# Designing a nanobody against a VapC family toxin

The target is a bacterial VapC family toxin from a type II toxin-antitoxin system.

Target sequence: MVPLVLDASAAINIVLRSDRAGWLSSKLESSATVSVPDLFCPEVANTLWKYVRSGLLSREDALERYETAVRLADHFFSTEELTVEALAEGIQHSHAIYDLTYAVLARRTGSSVLTADRSFARLLEKMNVPVLLAP

Starting nanobody, numbered sequentially along the chain: EVQLVESGGGLVQPGGSLRLSCAASGFTISGYTMAWFRQAPGKEREFVAESNTGGSARYGASVVGRFTMSRDDSKNTVYLQMNSLRAEDTAVYYCAAGREVRGVLLWFYWGQGTLVTVSS

Folding the sequences together gives this model.
Amino acid sequence: MVPLVLDASAAINIVLRSDRAGWLSSKLESSATVSVPDLFCPEVANTLWKYVRSGLLSREDALERYETAVRLADHFFSTEELTVEALAEGIQHSHAIYDLTYAVLARRTGSSVLTADRSFARLLEKMNVPVLLAP
Amino acid sequence: EVQLVESGGGLVQPGGSLRLSCAASGFTISGYTMAWFRQAPGKEREFVAESNTGGSARYGASVVGRFTMSRDDSKNTVYLQMNSLRAEDTAVYYCAAGREVRGVLLWFYWGQGTLVTVSS
């Protein structure tokens, strides 16, 4: 069983029940532990808020899906403690700092990153961080 | 290849009945919570009914008392008996298979759906 870092894109696909949700769910089920930086919470919340604003999700369901997404993680790590290293990597790779916090956490915990984001998966490969990318 | 294939949808008058079936292939339903969801145009999928691995059933508030879900693990099939149908039951009905992961029921497989239209 492999420890995972759960990317917000993967969590969103799971709780919104996209066609990739089943594959992602099976990877979570077979994992040892699931870790996230605490930035995960507002990132998921912001995405769900956009769905409510566009009329695609009710207010009540957004709150319920948020609670579900948070329960997918076993451990929450301080984003503050990851940020200096994430900044250094972000400068080197010209990539968003939010994504780098997940990459740094995965490296520190010996985890693979579970993601639905192909661009982020390419960054992870360049950094030699194991990645599980939704098909 | 995993598949869930729904059938039995159609046009029915208010007060009428329909029975939906969902045949599973590529996996056995005995290890899964099986469920029905429905989706009306412009809305998210709404929970309708589930049958857990122990055979207990649970229903959404809008259908309780009118709909009955059953499962036949030997035929790898689940059913939804829909009685006293109303216009608001008009939707595409989806079969789903799920398991608990970290205490949360997650849905691993979905069917393509079958359309139920309730109108005079």
């Amino acid at each position: 069983m492999v420890p995972l870092v759960l990317d917000a894109s993967a969590a969103i696909n799971i709780v919104l029940r996209s066609d990739r949700a089943g594959w992602l769910s099976s990877k979570l089920e077979s994992s040892a532990t699931v870790s996230v930086p605490d930035l995960f919470c507002p990132e998921v919340a912001n995405t769900l808020w956009k769905y409510v604003r566009s009329g695609l999700l009710s207010r009540e369901d957004a709150l319920e899906r948020y609670e579900t997404a948070v329960r997918l993680a076993d451990h929450f790590f301080s984003t503050e403690e990851l940020t200096v290293e994430a900044l250094a990597e972000g400068i080197q790779h010209s990539h968003a700092i939010y994504d780098l916090t997940y990459a740094v956490l995965a490296r520190r915990t010996g985890s693979s990153v579970l993601t639905a984001d192909r661009s982020f998966a390419r960054l992870l490969e360049k950094m030699n961080v194991p990645v599980l990318l939704a098909p | 290849e995993v598949q869930l294939v729904e059938s039995g949808g159609g046009l029915v008058q208010p007060g009428g009945s329909l029975r939906l079936s969902c045949a599973a292939s590529g996996f056995t339903i005995s290890g899964y919570t099986m469920a029905w969801f429905r989706q009306a145009p412009g809305k998210e999928r709404e929970f309708v009914a589930e049958s857990n691995t122990g055979g207990s059933a649970r229903y959404g508030a809008s259908v309780v008392g009118r709909f009955t879900m059953s499962r036949d693990d030997s035929k790898n099939t689940v059913y939804l008996q829909m009685n006293s149908l109303r216009a608001e039951d008009t939707a595409v009905y989806y079969c789903a298979a799920g398991r608990e992961v970290r205490g949360v029921l997650l849905w691993f497989y979905w069917g393509q759906g079958t359309l139920v239209t309730v109108s005079s």

The structures here are computed rather than measured, so read every effect on binding as a prediction.

## Valine 104 to isoleucine with tryptophan 107 to valine

What happens when the nanobody's CDR3 takes valine 104 to isoleucine and tryptophan 107 to valine?

The pair is expected to hurt badly, and the starting design remains the template. Originally, Val104 rests against the target's Arg71, while Trp107 grazes its Arg17 and Gly22. The variant cannot be placed reliably, and this round alone cannot assign blame.

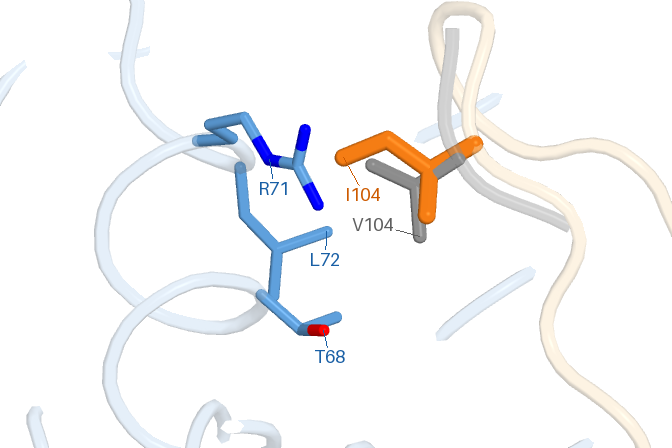
Valine 104 to isoleucine near target Thr68, Arg71 and Leu72, with the old side chain gray, the new one orange and target residues blue. In every panel, a dashed line is a polar contact in that particular model; the description keeps to bonds found in a majority of the models.

## Tryptophan 107 to valine

How does tryptophan 107 to valine fare alone?

It comes out far behind in the prediction, with no dependable binding arrangement. Trp107's faint target contacts hardly explain so large a loss. In this template, its bulky ring may support the shape of CDR3.

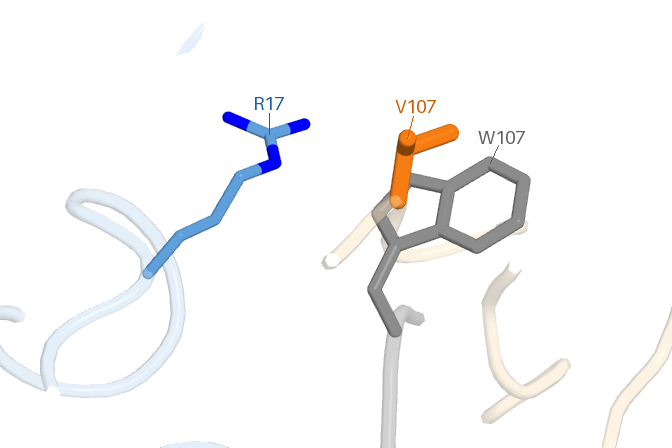
Tryptophan 107 to valine near target Arg17.

## Valine 104 to isoleucine

And valine 104 to isoleucine alone?

Predicted binding is about unchanged, and the template stays. The longer side chain keeps its contact with target Arg71 and also reaches Thr68, but the binder's Leu106 loses touch with target Leu72. The gain and loss may cancel.

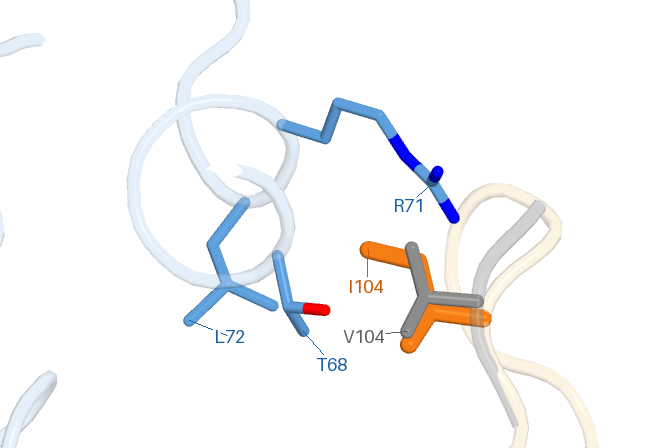
Valine 104 to isoleucine beside target Thr68, Arg71 and Leu72.

## Alanine 57 to threonine with tryptophan 107 to valine

What follows from alanine 57 to threonine in CDR2, together with tryptophan 107 to valine?

This variant is expected to be a much weaker binder. Ala57 has no lasting target contact, and the mutant finds no reliable placement, just as with Val107 alone.

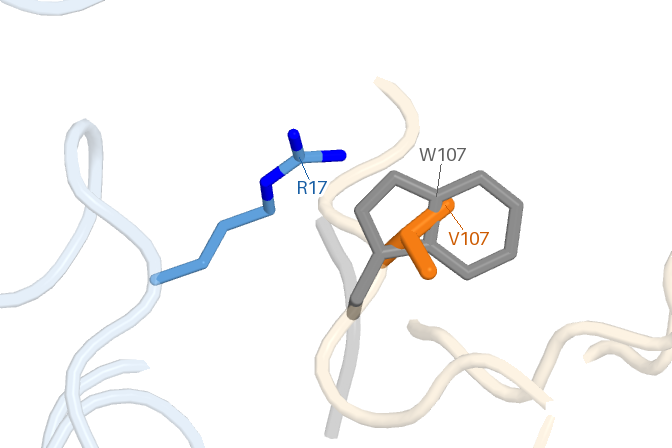
Tryptophan 107 to valine near target Arg17.

## Alanine 57 to threonine

What does alanine 57 to threonine do by itself?

It is computed to be roughly neutral and is not kept. Neither side chain steadily engages the target, so the added hydroxyl and methyl groups seem to have little to offer.

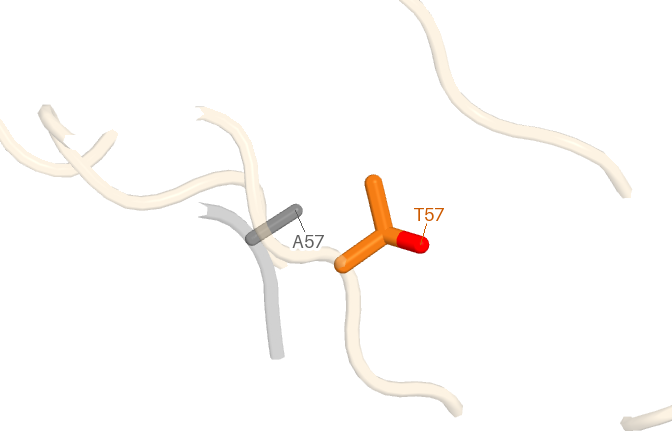
Alanine 57 to threonine, with no target residue close enough to draw.

## Threonine 33 to serine with tryptophan 107 to valine

How does threonine 33 to serine in CDR1 combine with tryptophan 107 to valine?

The combination is computed to be highly unfavorable. Thr33 makes no consistent target contact, and the variant's position on the toxin is uncertain. Val107 alone does the same, so the serine's own effect is unknown.

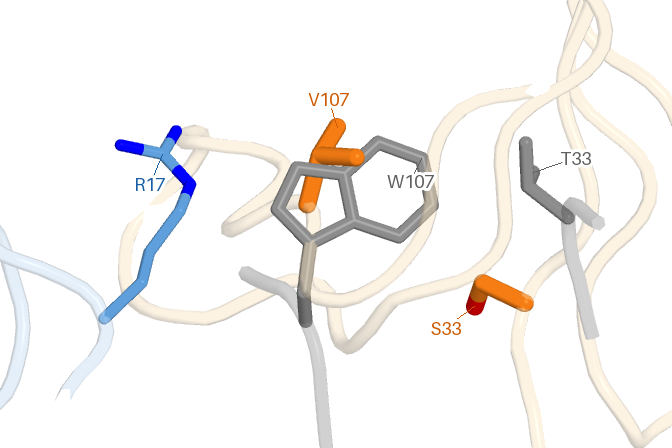
Tryptophan 107 to valine and threonine 33 to serine, with target Arg17.

## Arginine 102 to tryptophan

What is the effect of arginine 102 to tryptophan in CDR3?

It is expected to hurt severely. Arg102 forms a salt bridge with the target's Asp74, hydrogen-bonds to its Ser31 and Leu28 backbone, and lies against its Val34 and Leu72. Tryptophan has a nonpolar surface but neither the charge nor the flexibility, which probably explains why no convincing complex emerges.

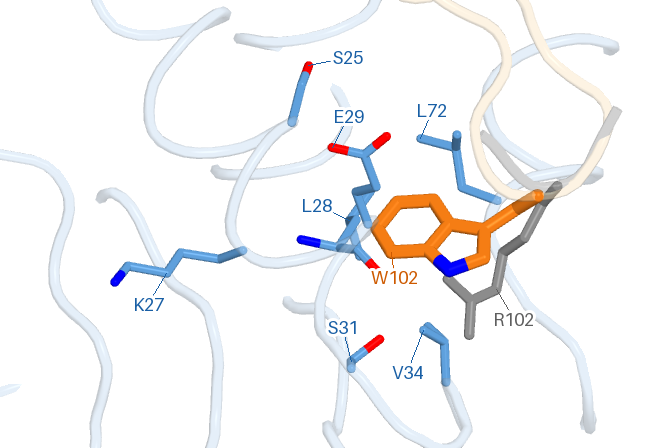
Arginine 102 to tryptophan, laid onto the template's pose, near target Leu28, Glu29, Ser31, Val34 and Leu72.

## Phenylalanine 108 to arginine

Where does phenylalanine 108 to arginine, also in CDR3, leave the design?

It comes out about level in the prediction, so the template stands. Phe108 covers the target's Ser25, Ser26 and Glu29. Arginine gives up Ser25 but adds a salt bridge to Glu29. Nearby, the binder's Leu106 swaps target Ile14 for Leu28, which the binder's Val101 releases. The charge pair may simply offset lost packing.

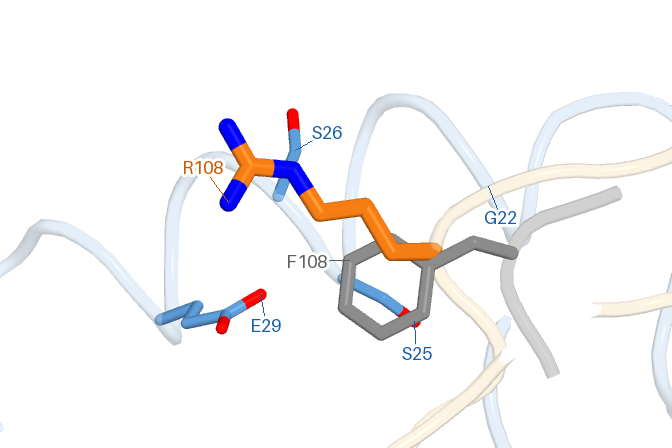
Phenylalanine 108 to arginine beside target Gly22, Ser25, Ser26 and Glu29.

## Arginine 99 to lysine

How does CDR3 respond to arginine 99 to lysine?

The mutation is expected to make little difference and is set aside. Both side chains form a salt bridge with target Glu29, suggesting that either long, positive residue serves.

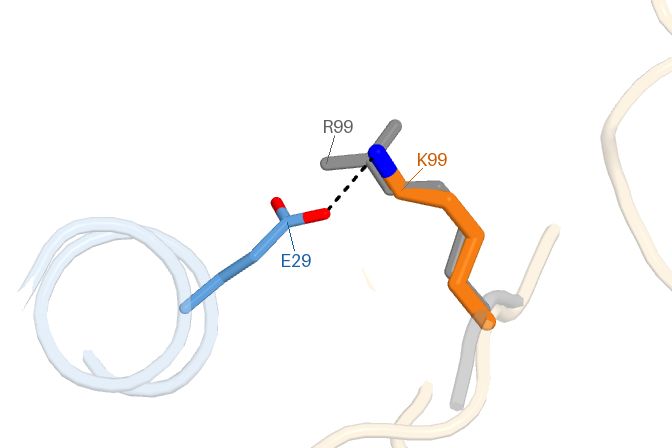
Arginine 99 to lysine beside target Glu29.

## Arginine 102 to tyrosine

What about arginine 102 to tyrosine?

The result is expected to be a far weaker binder, with no trustworthy fit to the toxin. Tyrosine can hydrogen-bond, but it cannot form a salt bridge with target Asp74, and its rigid ring probably cannot reproduce arginine's network.

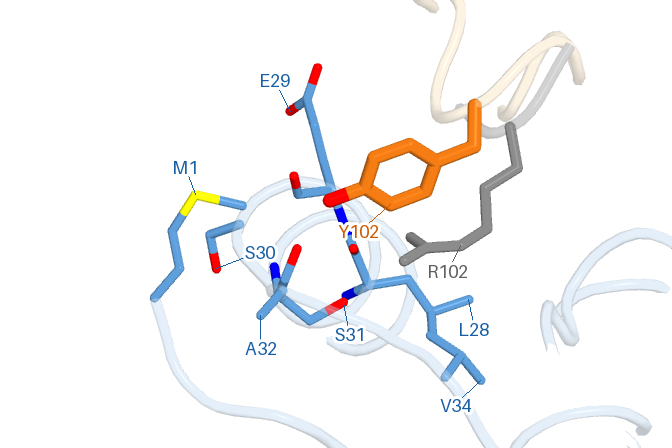
Arginine 102 to tyrosine, laid onto the template's pose, near target Leu28, Glu29, Ser31 and Val34.

## Arginine 102 to tryptophan with phenylalanine 108 to histidine

What comes of pairing arginine 102 to tryptophan with phenylalanine 108 to histidine?

The pair falls far behind in the prediction, and its binding geometry is unresolved. Trp102 alone is enough for such a loss, so this says little about how histidine suits the target's Ser25, Ser26 and Glu29.

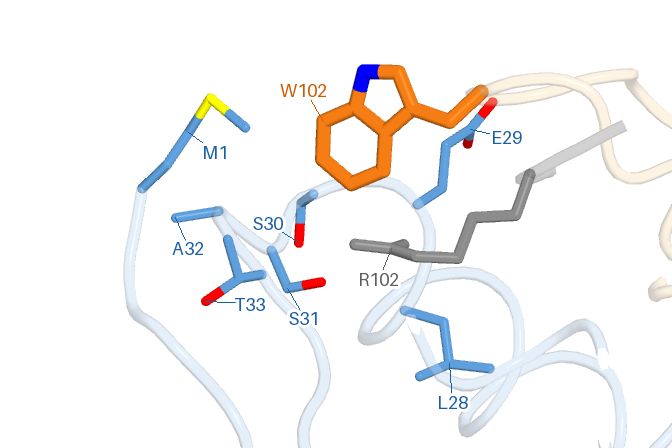
Arginine 102 to tryptophan, laid onto the template's pose, near target Leu28, Glu29, Ser31 and Ala32.

## Glutamate 100 to leucine with tryptophan 107 to valine

How do glutamate 100 to leucine and tryptophan 107 to valine, both in CDR3, perform together?

They are computed to be very unfavorable. Glu100 only brushes target Glu29, and removing that like charge does not restore a reliable complex in the presence of Val107. The starting design is still the template.

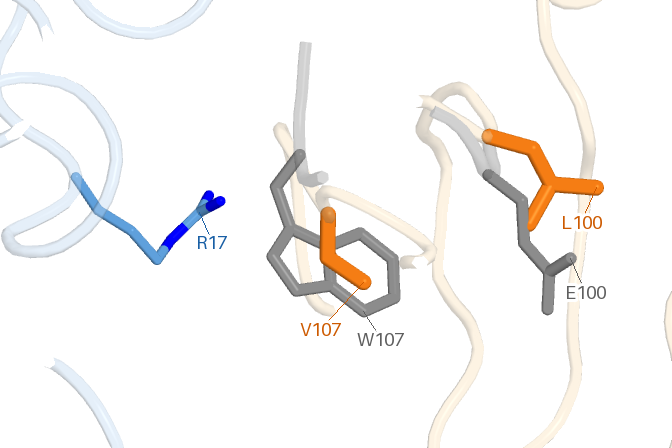
Tryptophan 107 to valine and glutamate 100 to leucine, with target Arg17.

## Glycine 98 to leucine with valine 104 to isoleucine

What happens with glycine 98 to leucine, at the base of CDR3, plus valine 104 to isoleucine?

The pair is expected to help and becomes the new template. Neither glycine nor leucine at 98 steadily touches the target, and Ile104 keeps the contact with target Arg71. The binder's Trp107 now settles against target Arg17, although its Glu44 loses a salt bridge to target Arg65 and its Phe108 leaves target Glu29.

Since Ile104 alone is neutral, Leu98 appears to make the difference, at least alongside it. Replacing flexible glycine may steady the loop.

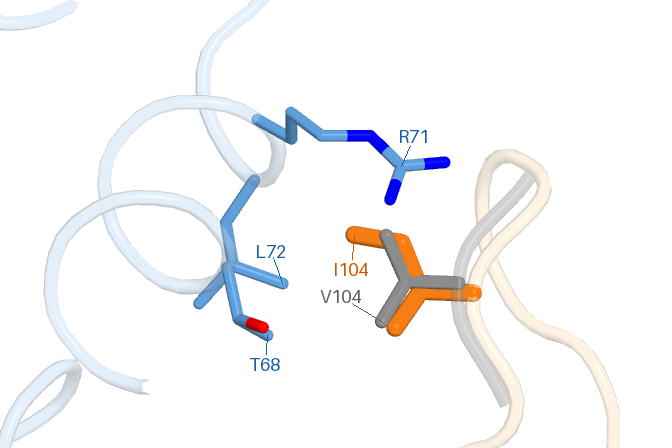
Valine 104 to isoleucine beside target Thr68, Arg71 and Leu72.

## Tryptophan 107 to valine

What does tryptophan 107 to valine do in the template carrying Leu98 and Ile104?

It comes out far ahead in the prediction and is carried forward. Valine keeps tryptophan's contact with target Arg17, adds Ala21, and hydrogen-bonds through its backbone to Ser25. The binder's Phe108 regains target Glu29. In the framework, Arg45 gains a salt bridge to target Asp19, and Trp110 a hydrogen bond to the backbone of target Ser18.

This design differs from the first round's variant only by Leu98. Plausibly, leucine supplies loop support that otherwise depends on tryptophan, letting the smaller valine bring the surfaces closer.

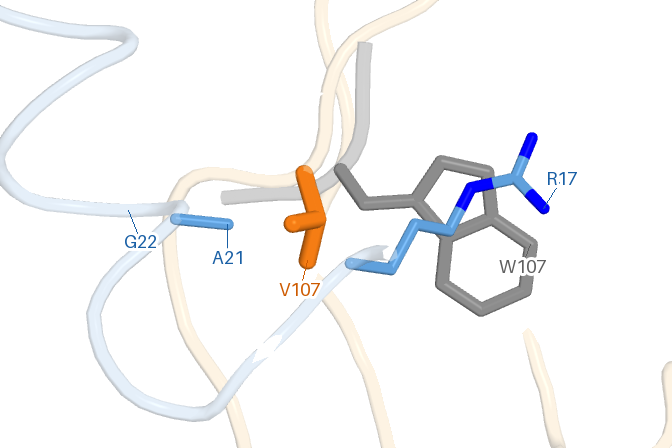
Tryptophan 107 to valine beside target Arg17, Ala21 and Gly22.

## Arginine 99 to isoleucine

How does this template take arginine 99 to isoleucine?

The mutation is expected to hurt greatly and is dropped. The salt bridge to target Glu29 disappears, with no stable contact replacing it. The binder's Gly103 also loses its backbone hydrogen bond to target Arg71, while its Leu106 and Val107 part from target Leu72 and Ala21, respectively. Given that lysine was tolerated earlier, a positive charge here likely helps seat the whole loop.

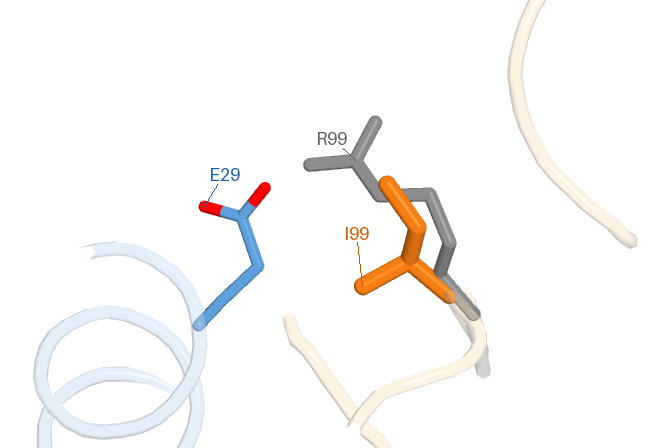
Arginine 99 to isoleucine near target Glu29.

## What this target wants from a binder

The best design carries Leu98, Ile104 and Val107 and is predicted to bind far better than the starting nanobody.

Final sequence: EVQLVESGGGLVQPGGSLRLSCAASGFTISGYTMAWFRQAPGKEREFVAESNTGGSARYGASVVGRFTMSRDDSKNTVYLQMNSLRAEDTAVYYCAALREVRGILLVFYWGQGTLVTVSS

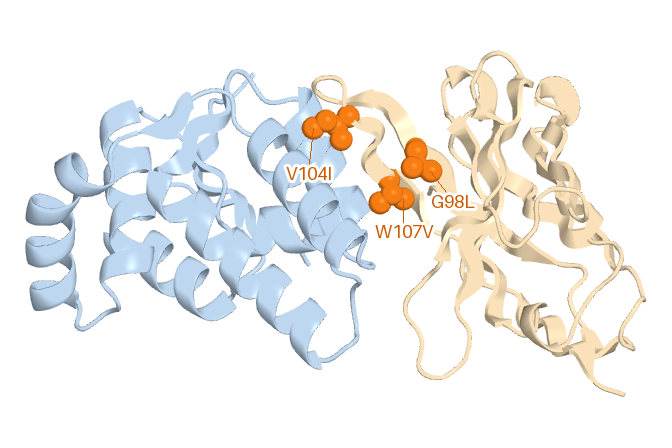
The whole final complex, with the target pale blue, the binder pale orange and the side chains that differ from the start as orange spheres.

The predictions favor a CDR3 anchored by two positive residues: arginine at 102, facing the target's Asp74, and arginine or lysine at 99, facing its Glu29. They disfavor tryptophan or tyrosine at 102 and isoleucine at 99.

Nonpolar binder residues fill out the modeled interface: Val101 against target Leu28 and Glu29, Ile104 against Thr68 and Arg71, and Leu106 against Ile14, Ser25 and Leu72. Phe108 covers target Ser25, Ser26 and Glu29, though arginine does about as well in the starting design. The framework's Phe37, Arg45 and Trp110 engage the target loop from Arg17 to Asp19.

Above all, the predictions favor a small valine at binder position 107 together with leucine at 98, a pairing tested only with Ile104. Avoid that valine while position 98 is still glycine.